Researcher: The target is a phage protein from Cyanophyceae.

Target sequence: MEKILKVIEDVITNPPIPHEPYKQSLKNWAMYCLRDRGFIVVYAQKADFAVEFKSGEKFYFKVSNTADDLDNKFNWIVWDGIAKKVSLIKQVVEAGN

Starting binder: SKLKKLFKEIKELGEKVEKVLEEWSEEYEKSTDEDFEKKYRFLNTLENKLLKAKFEIDKVLKSGDKKLEEEYYKKYSEKFEKIKKEFNEIVNN

Predicted structure:
């Protein structure tokens, strides 16, 4: 779990291509980068996309252009247009969610 | 240029594939139909191929290298037609 999210974070912070908002949406860019790394990435109904594993496990992601007021139930890929950087904000997973 | 025209066509098809994937995603999440799941995952691979082609071609177009433009047109022209055929087969069947 944590090791996989670290790989995903590494992909989006050191991507094969830079995110350029005028060329692609943040969602499409993130999906491409993860697919390029070899992940199975599909669209989702309650998130922007999911990363699927052979185990049947899925990690759900949303994208945002702001770090403000993010629902901590999801993993978030956040674009900072001023810094021109992408970051991962991991969901909060506690015992007894 | 020929590559610039191809780039536009690849971008347009990629948008169509994305739309279908988004429209079919609810059924994919609920599906127990193996044939539909394979069809959906195959569409994902087509989207990936189109996005890869788009990003590579954009880089070549920005370089201004006319020799590379010709090389990449030859490389992607046939691949694009195959992807378009495969997409149409999926959505029309």

All structures and binding effects here are computed, with no experimental test behind them.

Assuming a binder with p.Asn48Asp and p.Phe55Met were built, would it beat the starting design?

Modeller: Probably not; it is predicted to fall short, so the start remains our baseline. On binder helix 2, Asn48 hydrogen-bonds to target Arg35, and Phe55 rests against target Ile17 and Tyr32. The mutant has no reliable bound arrangement, and neither substitution can be blamed alone.

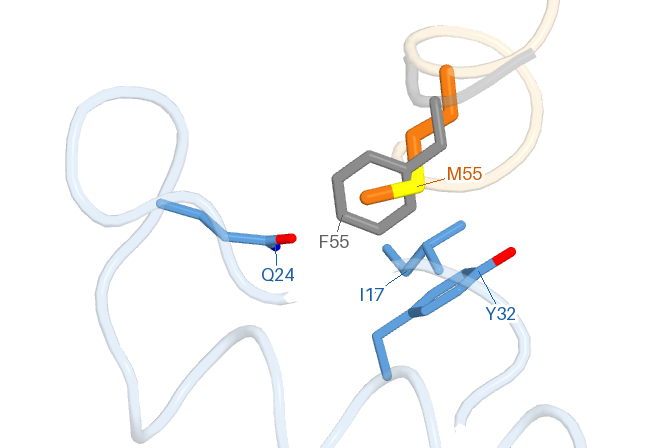
The p.Phe55Met site, with the old side chain gray, the new one orange, and target Ile17, Gln24 and Tyr32 blue. Only one of the repeated predictions is pictured each time, with dashes for its possible hydrogen bonds; the description keeps to bonds found in a majority of the models.

Researcher: Is p.Glu26Ser an upgrade?

Modeller: No, more of a predicted sidegrade. Serine on helix 1 meets target Gln45 as glutamate does, suggesting that this contact needs no negative charge.

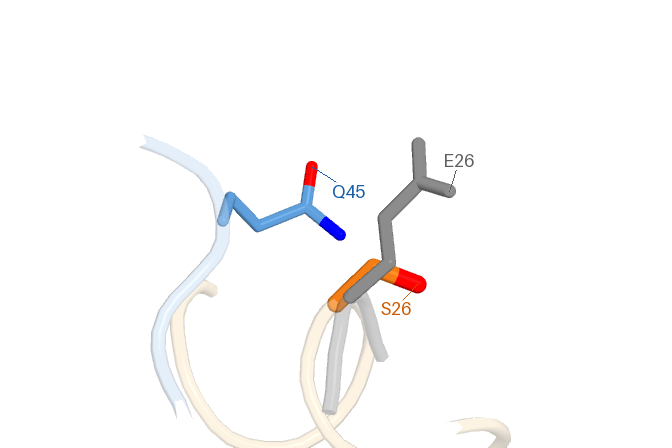
The p.Glu26Ser site beside target Gln45.

Researcher: Imagine the baseline with only p.Tyr40Phe changed. How would its affinity compare?

Modeller: Predicted affinity is comparable. Tyr40 on helix 2 leans on target Val42, while phenylalanine, lacking the hydroxyl, only grazes Val42 and Tyr43. Binder Ser25, Tyr28 and Glu47 each lose a contact with that strand, but binder Asn44 gains some, perhaps compensating.

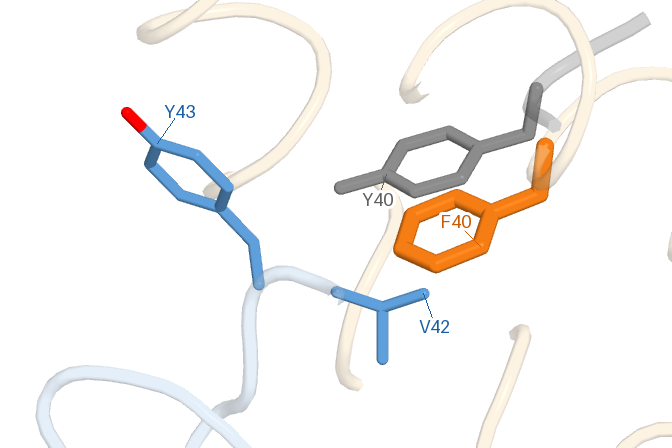
The p.Tyr40Phe site with target Val42 and Tyr43.

Researcher: Say whether p.Glu26Lys raises binding.

Modeller: It doesn't; modelled binding is flat. Lysine still lies against target Gln45, an uncharged partner, which may be why reversing the charge matters little.

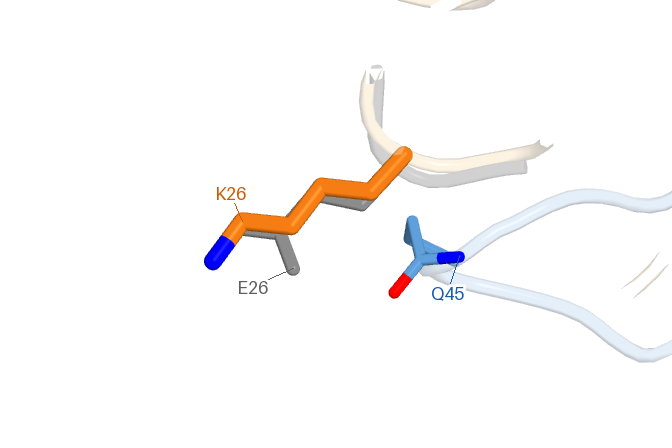
The p.Glu26Lys site beside target Gln45.

Researcher: Would you expect p.Phe55Ile to loosen the binder's hold?

Modeller: No, the predicted hold is unchanged. Isoleucine keeps the contacts with target Ile17 and Tyr32, so a branched hydrophobic group apparently can replace the ring. Elsewhere, binder Asn44 gains a hydrogen bond to the target Val41 backbone, and binder Lys62 loses its salt bridge to target Glu20.

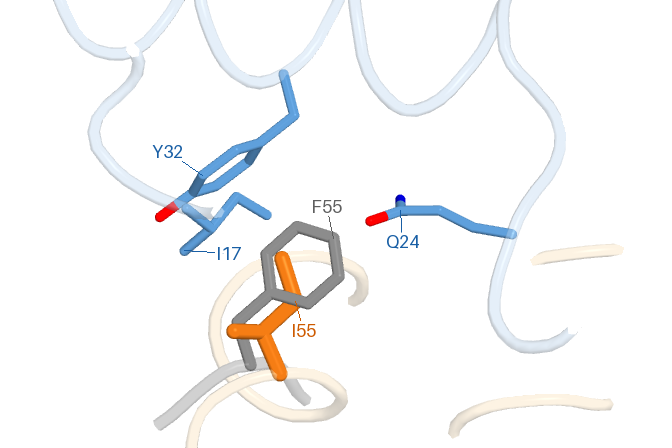
The p.Phe55Ile site with target Ile17, Gln24 and Tyr32.

Researcher: What do p.Ser25His and p.Asp58Trp together do to binding?

Modeller: They are predicted to weaken it. Ser25 on helix 1 sits against target Tyr43 and hydrogen-bonds to Gln45, while Asp58 on helix 2 forms a salt bridge with target Lys23. Added bulk or the lost charge could be responsible, but the mutant cannot be placed confidently enough to tell.

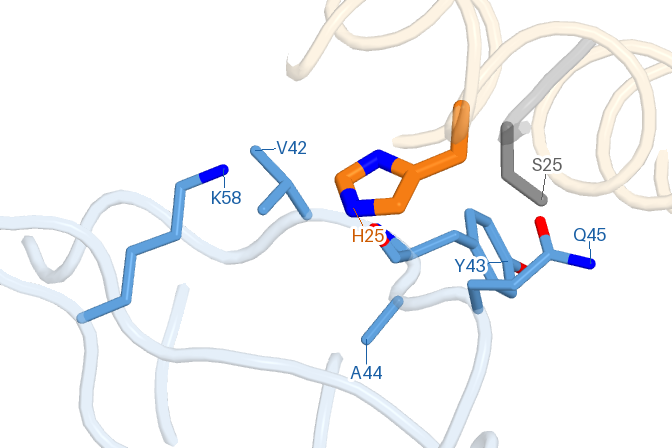
The p.Ser25His site with target Val42, Tyr43, Ala44, Gln45 and Lys58.

Researcher: If the p.Lys82Ile mutant were built, would it beat the baseline?

Modeller: Probably not; they are predicted to be even. This position is on helix 3, where neither side chain makes lasting contact with the target.

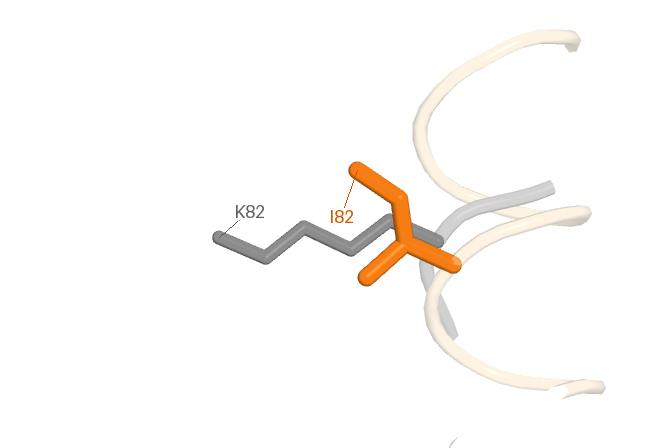
The p.Lys82Ile site, with no target residue close enough to draw.

Researcher: Is p.Glu29Tyr with p.Arg41Val an upgrade?

Modeller: No, a predicted downgrade. Glu29 on helix 1 touches target Ala44 and Gln45, hydrogen-bonding to the latter's backbone. Arg41 on helix 2 forms a salt bridge with target Glu52, which valine cannot do. Either substitution might hurt, and how the mutant docks is uncertain.

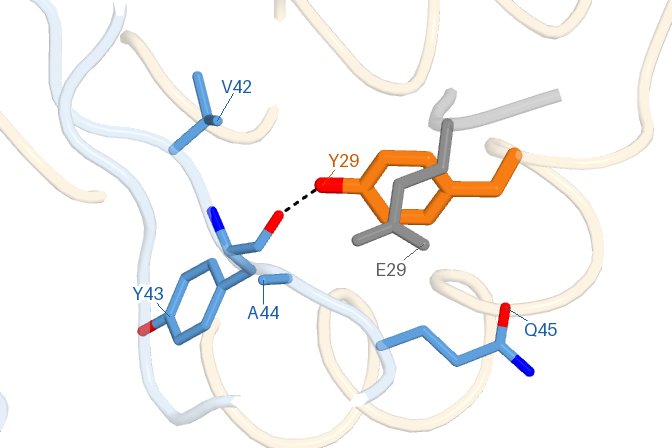
The p.Glu29Tyr site with target Val42, Tyr43, Ala44 and Gln45.

Researcher: Picture a version differing only by p.Lys54Tyr. How would its affinity compare?

Modeller: Computed affinity is roughly unchanged. Lys54 on helix 2 just brushes target Lys23, whereas tyrosine hydrogen-bonds to that residue's backbone. The new bond may merely repay the cost of displacing water.

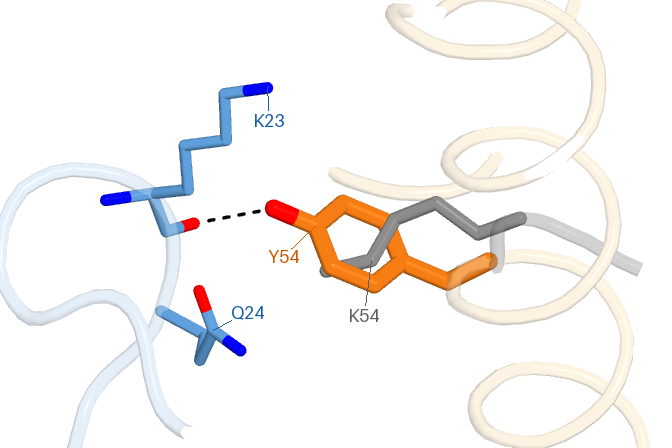
The p.Lys54Tyr site with target Lys23 and Gln24.

Researcher: Say whether p.Asn44Ala raises binding.

Modeller: It does in the prediction, and this mutant becomes the baseline. Asn44 on helix 2 hydrogen-bonds to target Arg35, while alanine only skims Arg35 and Val41. Binder Arg41 now settles against target Ile40, and binder Asn48 against target Tyr32, although binder Lys62 loses its salt bridge to target Glu20. A small residue that favors helices may let its neighbors seat better, outweighing the lost bonds.

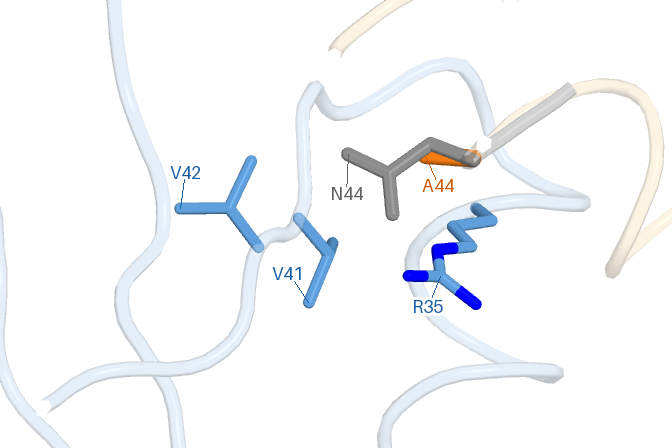
The p.Asn44Ala site with target Arg35, Val41 and Val42.

Researcher: Would you expect p.Glu86Lys to loosen the hold?

Modeller: No, the modelled hold stays the same. Neither glutamate nor lysine at this helix 3 position steadily engages the target.

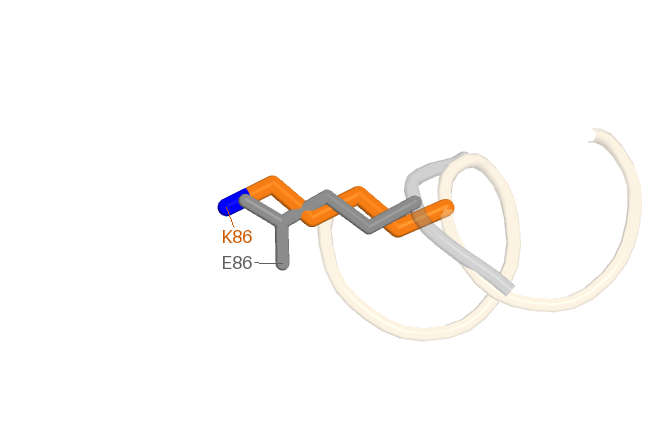
The p.Glu86Lys site, with no target residue near enough to show.

Researcher: What does combining p.Tyr28Lys and p.Ala44Ile do to binding?

Modeller: It weakens predicted binding and leaves no dependable model of the complex. Tyr28 on helix 1 lies against target Val42 and Glu52 and hydrogen-bonds to the latter. Lysine gives up that ring, while isoleucine might crowd the spot where binder Ala44 skims target Arg35 and Val41. Their effects cannot be separated.

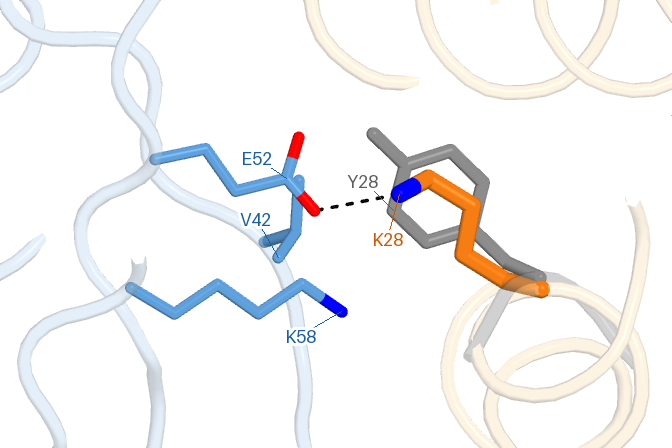
The p.Tyr28Lys site with target Val42, Glu52 and Lys58.

Researcher: Assuming the p.Glu29Thr mutant were built, would it outdo the baseline?

Modeller: Probably not; it is expected to fall short. Threonine loses glutamate's contacts with target Ala44 and Gln45, including the backbone hydrogen bond, and scarcely reaches target Lys58. It may simply be too short to span the gap.

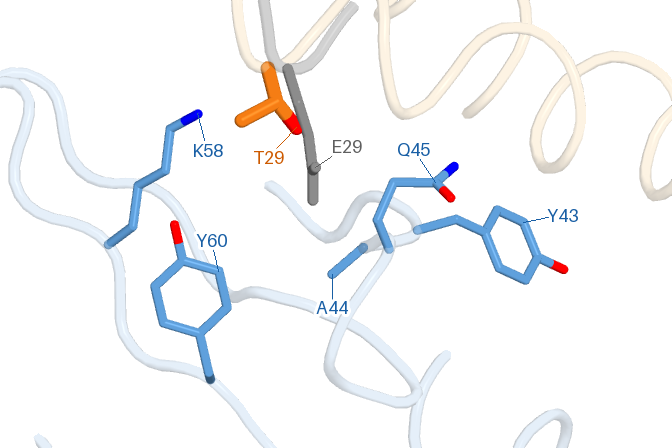
The p.Glu29Thr site with target Tyr43, Ala44, Gln45, Lys58 and Tyr60.

Researcher: Is p.Phe55Trp an upgrade?

Modeller: Yes, a large predicted upgrade, and it joins p.Asn44Ala in the baseline. Tryptophan keeps phenylalanine's contacts with target Ile17 and Tyr32 and also reaches Gln24. Binder Asn48 picks up hydrogen bonds to target Arg35 and the Tyr32 backbone. Since isoleucine only matches phenylalanine, the benefit plausibly comes from the broader double ring covering more of this patch.

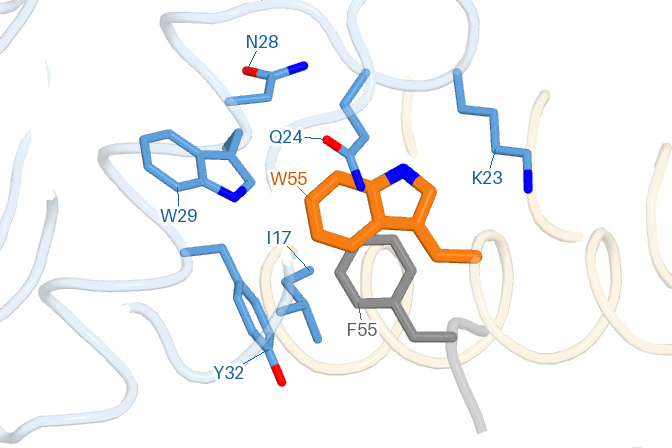
The p.Phe55Trp site with target Ile17, Lys23, Gln24, Asn28, Trp29 and Tyr32.

Researcher: Imagine adding just p.Glu22Ile and p.Asp58His. How would affinity compare?

Modeller: Predicted affinity is higher, and both enter the baseline. On helix 1, Ile22 gives up glutamate's salt bridge to target Lys27 but stays against Tyr43, whose ring suits a hydrophobic neighbor. Binder Asp58 hardly meets target Lys23 by this stage, whereas histidine rests against both Tyr22 and Lys23 of the target.

Binder Trp55 also gains contacts with target Lys23 and Asn28, including a hydrogen bond to the Lys23 backbone, while binder Leu51 leaves target Tyr32. A closer fit to that target loop may explain the gain, but neither substitution earns the credit alone.

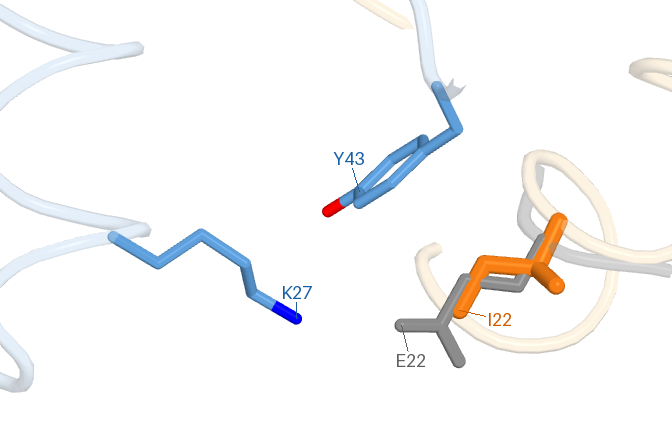
The p.Glu22Ile site with target Lys27 and Tyr43.

Researcher: Say whether p.Glu26Lys raises binding on this baseline.

Modeller: It doesn't; predicted binding is flat again. Either side chain touches target Gln45, and the binder keeps Glu26.

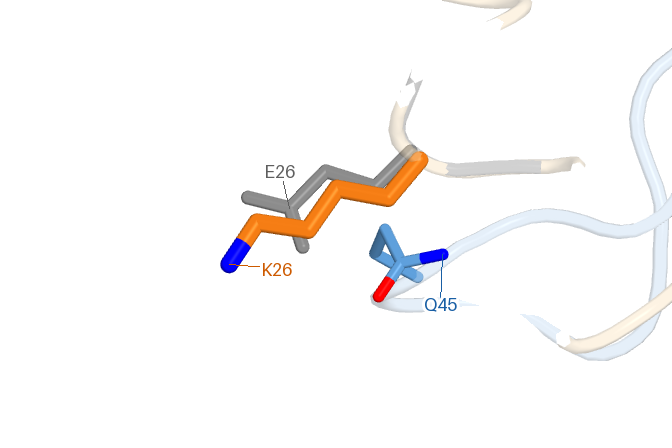
The p.Glu26Lys site next to target Gln45.

Researcher: Would you expect p.Trp55Pro to loosen the hold?

Modeller: Yes, the predicted hold loosens greatly. Trp55 contacts target Ile17, Lys23, Gln24, Asn28, Trp29 and Tyr32, whereas proline only grazes Gln24. The hydrogen bonds to target Lys23 vanish, as do those from binder Asn48 to target Tyr32 and Arg35. Proline offers far less surface and, lacking a backbone amide hydrogen, may also distort helix 2.

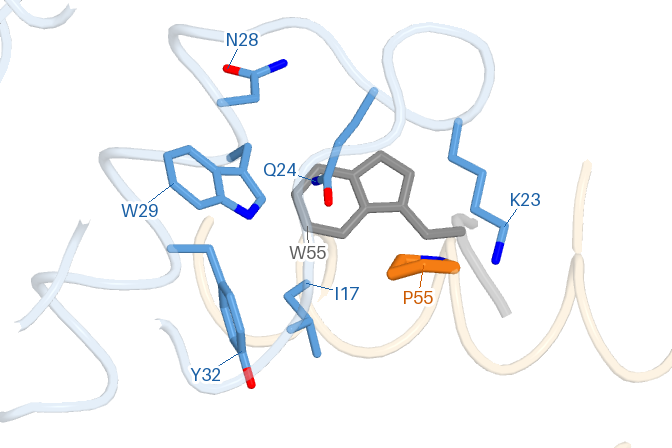
The p.Trp55Pro site with target Ile17, Lys23, Gln24, Asn28, Trp29 and Tyr32.

Researcher: Which design ranks best overall?

Modeller: The one carrying p.Glu22Ile, p.Asn44Ala, p.Phe55Trp and p.Asp58His. It is predicted to bind far better than the start, with a confidently modelled interface.

Its sequence: SKLKKLFKEIKELGEKVEKVLIEWSEEYEKSTDEDFEKKYRFLATLENKLLKAKWEIHKVLKSGDKKLEEEYYKKYSEKFEKIKKEFNEIVNN

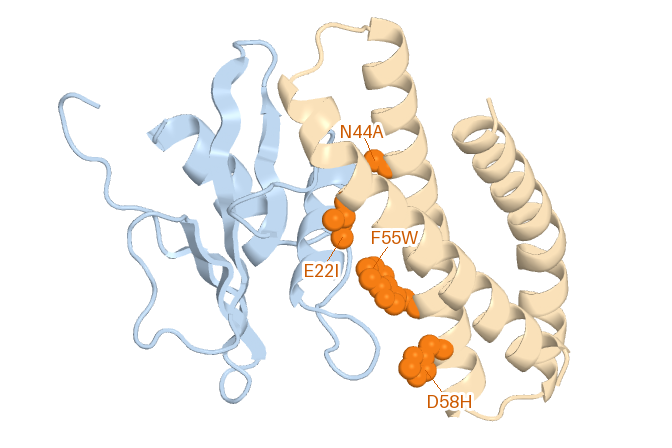
The final complex, with the target pale blue, the binder pale orange, and side chains that differ from the start as orange spheres.

Researcher: What does this target want from a binder?

Modeller: The predictions most clearly favor tryptophan at binder position 55, spread between target Ile17, Tyr32 and the Lys23 loop. They also favor a small alanine at 44 and, as a pair, hydrophobic isoleucine at 22 with histidine's ring at 58.

The favored design keeps polar Glu47 and Asn48 facing target Arg35. It surrounds target Tyr43 with binder Glu18, Leu21, Ile22, Ser25 and Glu47, and sets binder Tyr28 and Tyr40 against target Val42. Glutamate is preferred to threonine at 29, though it is not among the final interface contacts.

The predictions argue strongly against proline at 55. They also disfavor the binder pairs Asp48 with Met55, His25 with Trp58, Tyr29 with Val41, and Lys28 with Ile44. The substitutions at 26, 40 and 54, and those on helix 3, offer no predicted gain.